# Reshaping a minibinder against a tail fiber protein

The target is a tail fiber protein, or possibly one domain of it: MAYGISTWDANGVYNNYGIKPITVVGWNFLSAGQNSASFSYQVPPGMHVNYVISLDDGAISGPGRKIIASGNTITVTPTNSPEPNVYPSSNCYLIAYLEND

The starting design is an 82-residue minibinder: EIVFRLPNGEATLSKEELVKRLGIDIEEVEVIFIFEPEGKIFVNLRVRFIKDGKRYRADLLAQFDPDGKLKNITINGKEEIN

All structures and binding effects described here are computational predictions, not experimental observations.

The binder lays its strands across a largely hydrophobic surface. Its F33, F35, F42 and L61 cover a patch that includes target V24, W27, V52, Y93 and I95. Binder Q63, N72, T74 and N76 hydrogen-bond along the target strand from I53 to L55. The binder loop carrying P37 and E38 rests against target W27, and the two N-terminal segments lie together. Each round changes the best design so far, the template.

## Round 1

The changes are V3->I and Q63->R. Binder V3 rests on target W8, while Q63 hydrogen-bonds to target S54.

The pair is predicted to strengthen binding and becomes the template. I3 stays on target W8 and adds a backbone hydrogen bond with S6. R63 keeps the bond to target S54, meets Y93 and forms a salt bridge with D56. A long, positive side chain plausibly suits this acidic spot, though either change could account for the gain.

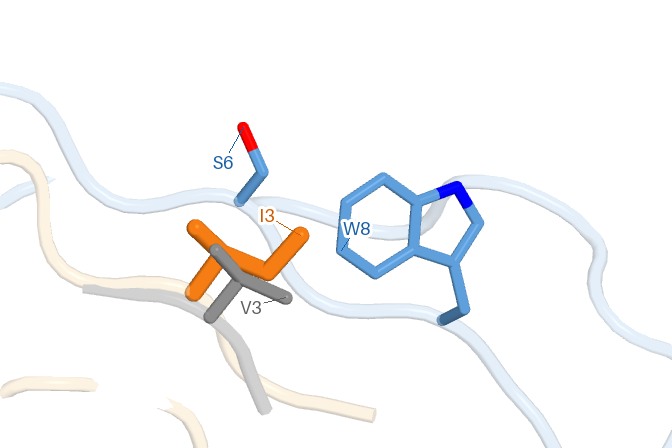
V3->I beside target S6 and W8, with the old side chain gray, the new one orange and target residues blue. Throughout, dashed lines are the polar contacts of just the one model drawn; the text goes by what most predictions agree on, which may be fewer bonds.

## Round 2

This round combines R5->V, L6->D, K15->R and F33->I. Binder R5 shares a backbone hydrogen bond with target G4, L6 and K15 have no lasting contacts, and F33 sits among target I22, V24, V52, I95 and Y97.

The set is predicted to be tolerated, ranking about level, and the template stays. I33 reaches only target I22 and Y97, V5 grazes target Y3 and G4, D6 meets target Y3, and R15 stays free. Gains such as a hydrogen bond from binder R46 to target Y97 may offset the lost packing.

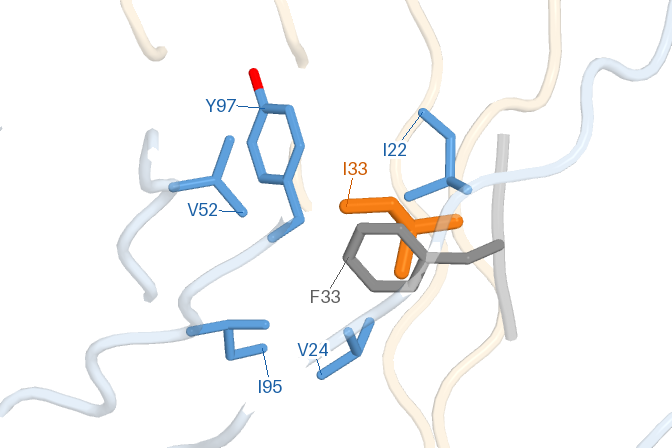
F33->I among target I22, V24, V52, I95 and Y97.

## Round 3

Next come F35->L, E38->F, D59->N and T74->D. Binder F35 covers target V24, W27 and I95, E38 touches target W27, and D59 grazes target Y97. T74 lies against target I53 and L55, bonding to the latter's backbone.

The predicted effect is positive, and all four are carried forward. In a shifted pose, F38 spreads over target W27, N28, F29 and Y93, an aromatic-rich patch that probably suits a ring better than a carboxylate. L35 keeps the same partners, D74 keeps the backbone bond, and N59 remains peripheral. Their individual contributions are unresolved.

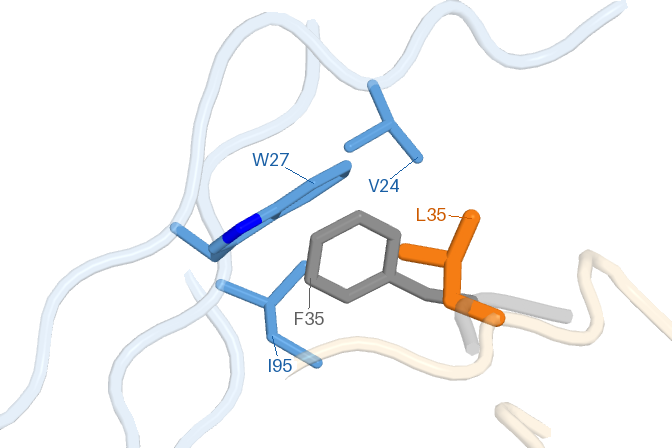
F35->L with target V24, W27 and I95, the old binder overlaid on the new pose.

## Round 4

N8->Y and I34->V alter two binder residues that have no stable target contact in the template.

This variant ranks lower and is dropped. Y8 finds no partner, and V34 only brushes target I5. The pose shifts, bringing binder V31 onto target I5 and taking binder I2 off target A10, but these contacts do not clearly explain the loss.

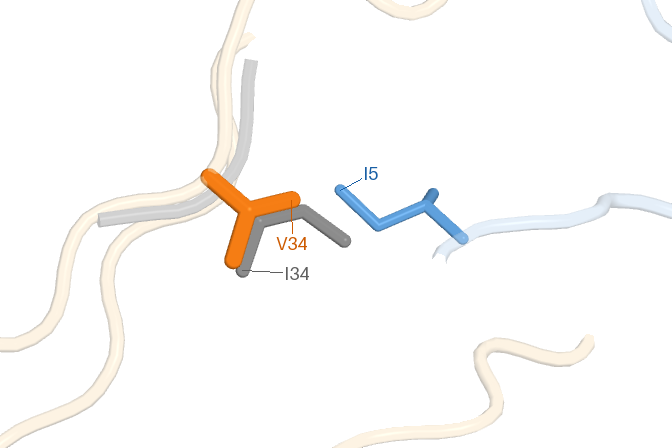
I34->V near target I5, the old binder overlaid on the new pose.

## Round 5

Here the changes are E30->W, F38->N, N59->I and R63->N. Binder E30 grazes target I19, and N59 grazes target V52 and Y97. F38 covers the aromatic patch, while R63 engages target S54, L55, D56 and Y93.

The combination is predicted to be severely damaging and is discarded. No reliable pose emerges. Losing both the ring and the salt bridge is a reasonable explanation, although the other two changes may contribute.

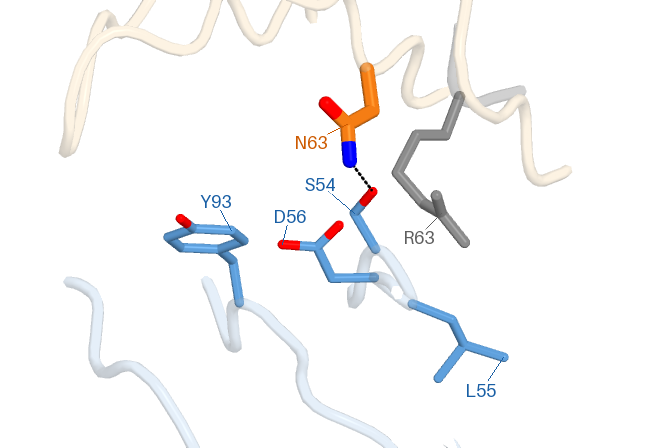
R63->N with target S54, L55, D56 and Y93.

## Round 6

I32->Y is paired with L61->R. Binder I32 touches target I22, and L61 nestles among target V52, I53, S54 and I95.

Binding is predicted to weaken sharply, so the template stands. The binder cannot be placed with confidence. Burying arginine's charge in a mostly nonpolar site would probably be costly, and the bulkier tyrosine may also fit poorly.

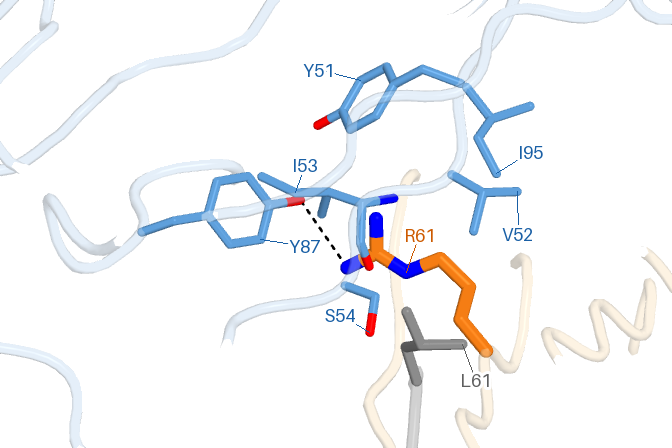
L61->R among target residues including V52, I53, S54 and I95.

## Round 7

L35->F and F38->E restore two starting residues. Binder L35 contacts target V24, W27 and I95, and F38 contacts target W27, N28, F29 and Y93.

The reversal is predicted to impair binding and is not kept. The pose shifts, with F35 retaining leucine's partners and E38 reaching only target W27. This supports the value of L35 and F38 as a pair; the contacts suggest, without isolating it, a role for the ring at 38.

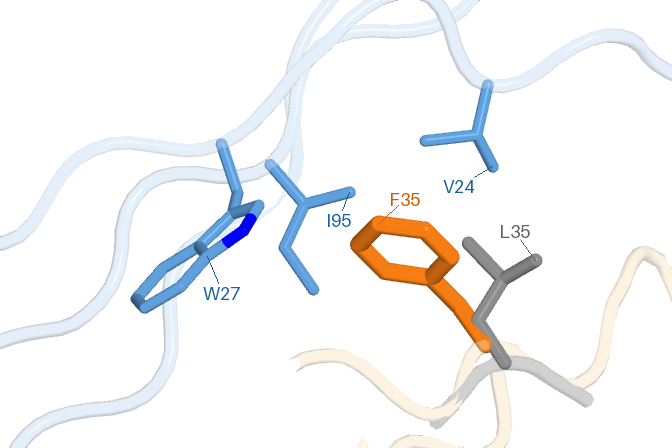
L35->F with target V24, W27 and I95, the old binder overlaid on the new pose.

## Round 8

The next pair is P37->R and N59->L. Binder P37 leans on target W27, and N59 lightly touches target V52 and Y97.

The design ranks far lower and is set aside. R37 still meets target W27, and L59 settles against target V52. However, the pose moves, binder K40 leaves target Y93, and binder R46 approaches the likewise positive target K20. That repulsion, or a loop loosened by losing proline, could outweigh the added packing.

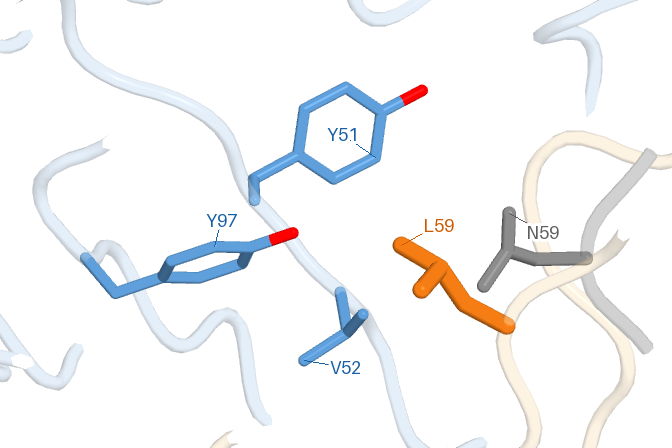
N59->L beside target Y51, V52 and Y97.

## Round 9

This round makes I3->F and F42->Q. Binder I3 has no persistent contact in the current pose, whereas F42 lies against target S54, Y93 and I95.

The predicted effect is strongly negative, and neither change is kept. There is no dependable pose to inspect. Polar glutamine is probably a poor substitute for a ring between tyrosine and isoleucine, though added bulk at position 3 cannot be excluded as a cause.

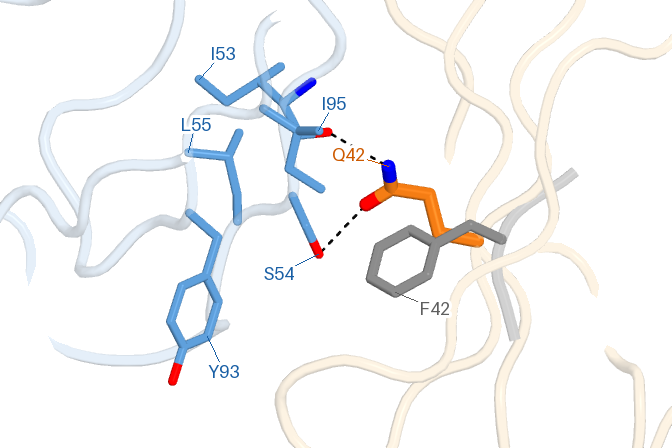
F42->Q with target I53, S54, L55, Y93 and I95.

## Round 10

Four positions return to their starting residues: I3->V, F38->E, R63->Q and D74->T. Binder I3 is unengaged, F38 occupies the aromatic patch, R63 pairs with target D56, and D74 lies along target S54 and L55.

Together they are predicted to weaken binding greatly, leaving the template in place. In the shifted pose, V3 meets target W8, E38 hydrogen-bonds to target Y93, and T74 adds target I53. Q63, however, merely skims target S54. The new contacts apparently cannot replace the salt bridge and aromatic packing.

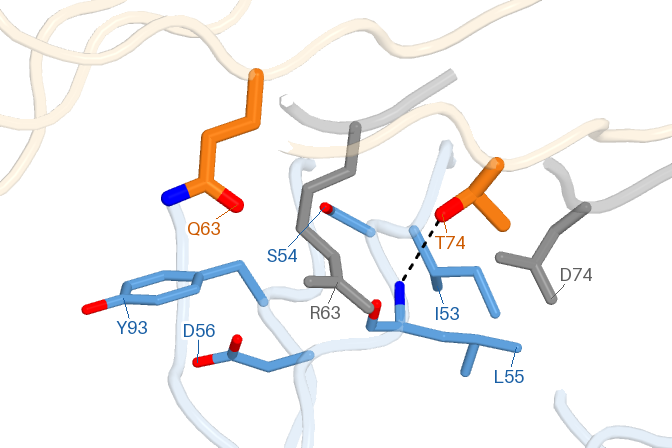
D74->T and R63->Q with target I53, S54, L55, D56 and Y93.

## Round 11

The changes are R5->M, P7->K, I32->G and G77->S. Of these binder residues, only I32 has a consistent partner, target I22.

The set is predicted to be advantageous and becomes the template. M5 rests on target W8 and K7 on target M1, while S77 stays free. Binder G32 and V31 form backbone hydrogen bonds with target I22 and K20, respectively, and binder R46 also bonds to the K20 backbone. Closer pairing of the binder strand with this target loop may help, as may the new N-terminal packing.

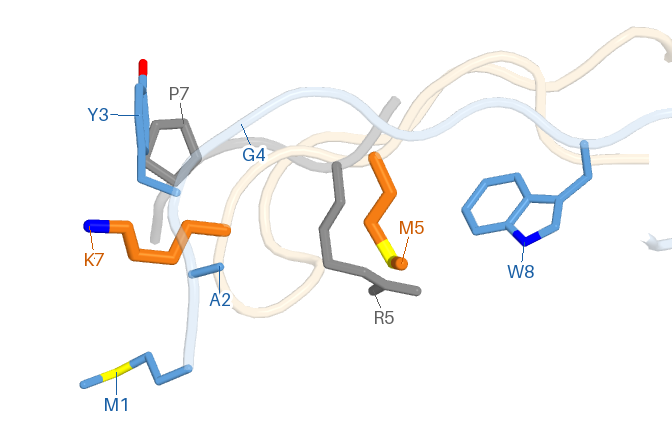
R5->M and P7->K with target M1, A2, Y3, G4 and W8, the old binder overlaid on the new pose.

## Round 12

G32->L comes with F38->E, N59->D and R63->E. Binder G32 bonds to the backbone of target I22, F38 covers the aromatic patch, N59 skims target V52 and Y97, and R63 pairs with target D56.

These changes are predicted to impair binding severely and are dropped. No trustworthy pose results. Three new carboxylates facing a hydrophobic, locally acidic surface are a likely liability, but their effect cannot be separated from the leucine's.

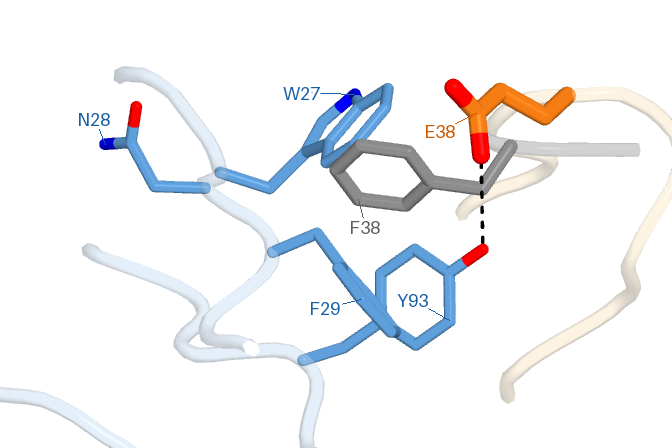
F38->E with target W27, N28, F29 and Y93.

## Round 13

F38->V and L61->V shorten two hydrophobic side chains. Binder F38 reaches target W27, N28, F29 and Y93, and L61 reaches target V52, I53, S54 and I95.

The variant ranks lower, so both larger residues stay. V38 has no lasting contact, V61 retains only target V52, and binder R63 loses its hydrogen bond to target S54 and its packing against Y93. Hydrophobic character alone seems insufficient when the side chains cannot span the gap.

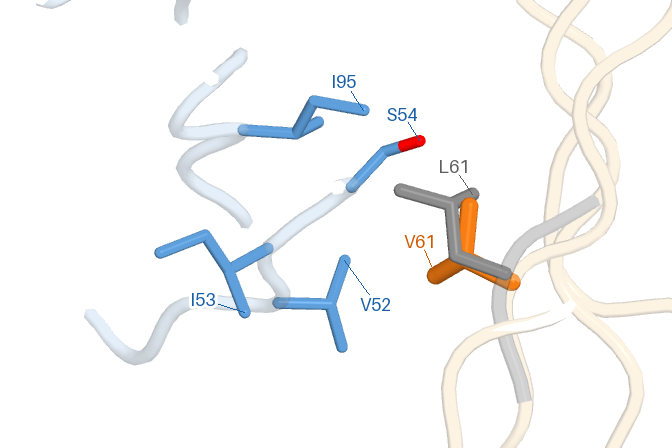
L61->V with target V52, I53, S54 and I95.

## Round 14

Near the binder's N terminus, the changes are F4->L and K7->F. F4 brushes target S6, and K7 lies against target M1.

The pair is predicted to be damaging and is not adopted. L4 grazes target I5 and S6, F7 meets target Y3 instead of M1, and binder V31 gains target I19. Nothing in this exchange obviously accounts for the decline.

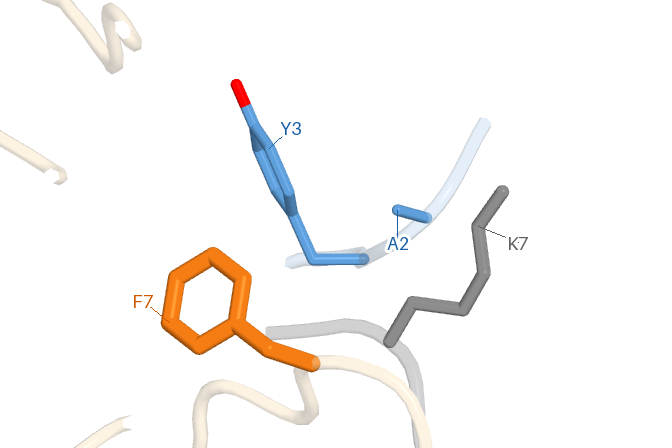
K7->F beside target A2 and Y3, the old binder overlaid on the new pose.

## Round 15

This round brings E1->D, F4->Y, E30->P and L61->Y. Binder E1 skims target D9 and A10, F4 skims target S6, and E30 rests on target K20. L61 fills the site around target V52 and I95.

A large negative effect is predicted, and the template is unchanged. The binder's placement becomes uncertain. Tyrosine may be too bulky or polar for the leucine site, and proline could distort the binder strand beside its backbone bonds to the target.

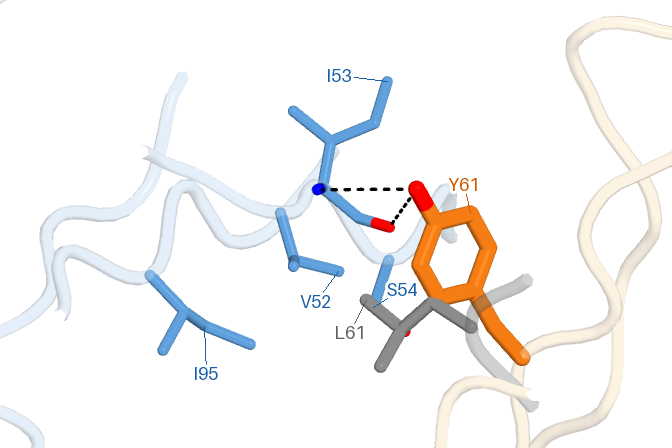
L61->Y with target V52, I53, S54 and I95.

## Round 16

The changes are I3->V, L6->E, G32->L and P37->E. Binder I3 grazes target T7, L6 is unengaged, G32 bonds to the backbone of target I22, and P37 leans on target W27.

The combination is predicted to weaken binding and is left behind. V3 engages target S6 and W8, E6 meets target Y3, and E37 stays on target W27. L32 touches target I22 without the backbone bond, binder R46 loses its bond to target K20, and binder M5 leaves target W8. These losses may outweigh the N-terminal gains.

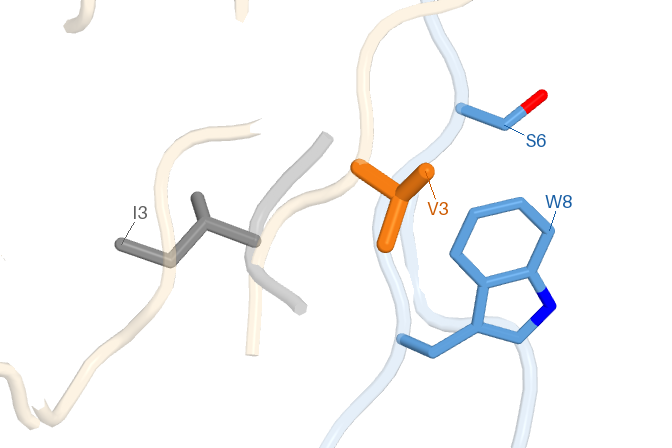
I3->V with target S6 and W8, the old binder overlaid on the new pose.

## Round 17

G32->L is now paired with R63->E. Binder G32 has its backbone bond with target I22, while R63 bonds to target S54 and L55, touches Y93 and forms the salt bridge with D56.

The result ranks far lower and is not retained. L32 keeps the backbone bond this time, so that bond does not require glycine, although binder R46 again loses target K20. E63 still bonds to target S54 but puts negative charge beside D56, and binder D74 loses target S54. Replacing attraction with repulsion is a plausible cause, with the leucine possibly contributing.

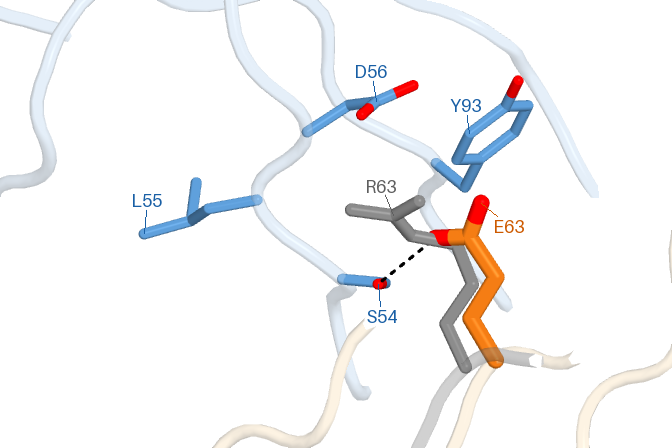
R63->E with target S54, L55, D56 and Y93.

## The final design

The best design overall is the template from round 11: EIIFMLKNGEATLSKEELVKRLGIDIEEVEVGFILEPFGKIFVNLRVRFIKDGKRYRANLLARFDPDGKLKNIDINSKEEIN

It carries V3->I, R5->M, P7->K, I32->G, F35->L, E38->F, D59->N, Q63->R, T74->D and G77->S. It ranks far above the start, with a confidently predicted interface.

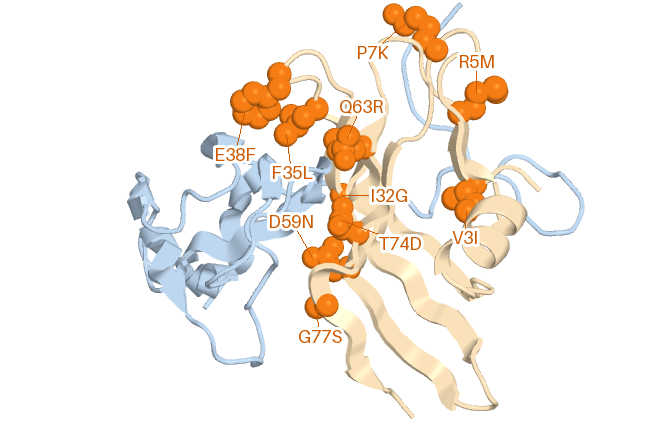
The final complex, with the target pale blue, the binder pale orange and side chains that differ from the start as orange spheres.

## What this target wants from a binder

The predictions favor a well-filled hydrophobic center with polar edges, though every round combines changes, so preferences at single positions are inferences. Binder F33, L35, F42 and L61 cover the center, and F38 extends it onto the aromatic patch around target W27 and Y93. Rings appear to suit positions 38 and 42, and leucine suits 61, while 33 and 35 can accept aliphatic side chains.

At one edge, the favored designs place positive R63 beside target D56, with binder N72, D74 and N76 hydrogen-bonding along target I53 to L55. At the other, binder V31 and a small G32 pair through their backbones with the target loop from G18 to I22. Extra N-terminal contacts are a less reliable guide.

The predictions disfavor designs that put an acid or a neutral amide at 63, remove the ring at 38 or 42, place a shorter, bulkier or charged residue at 61, replace proline at 37, or put leucine at 32.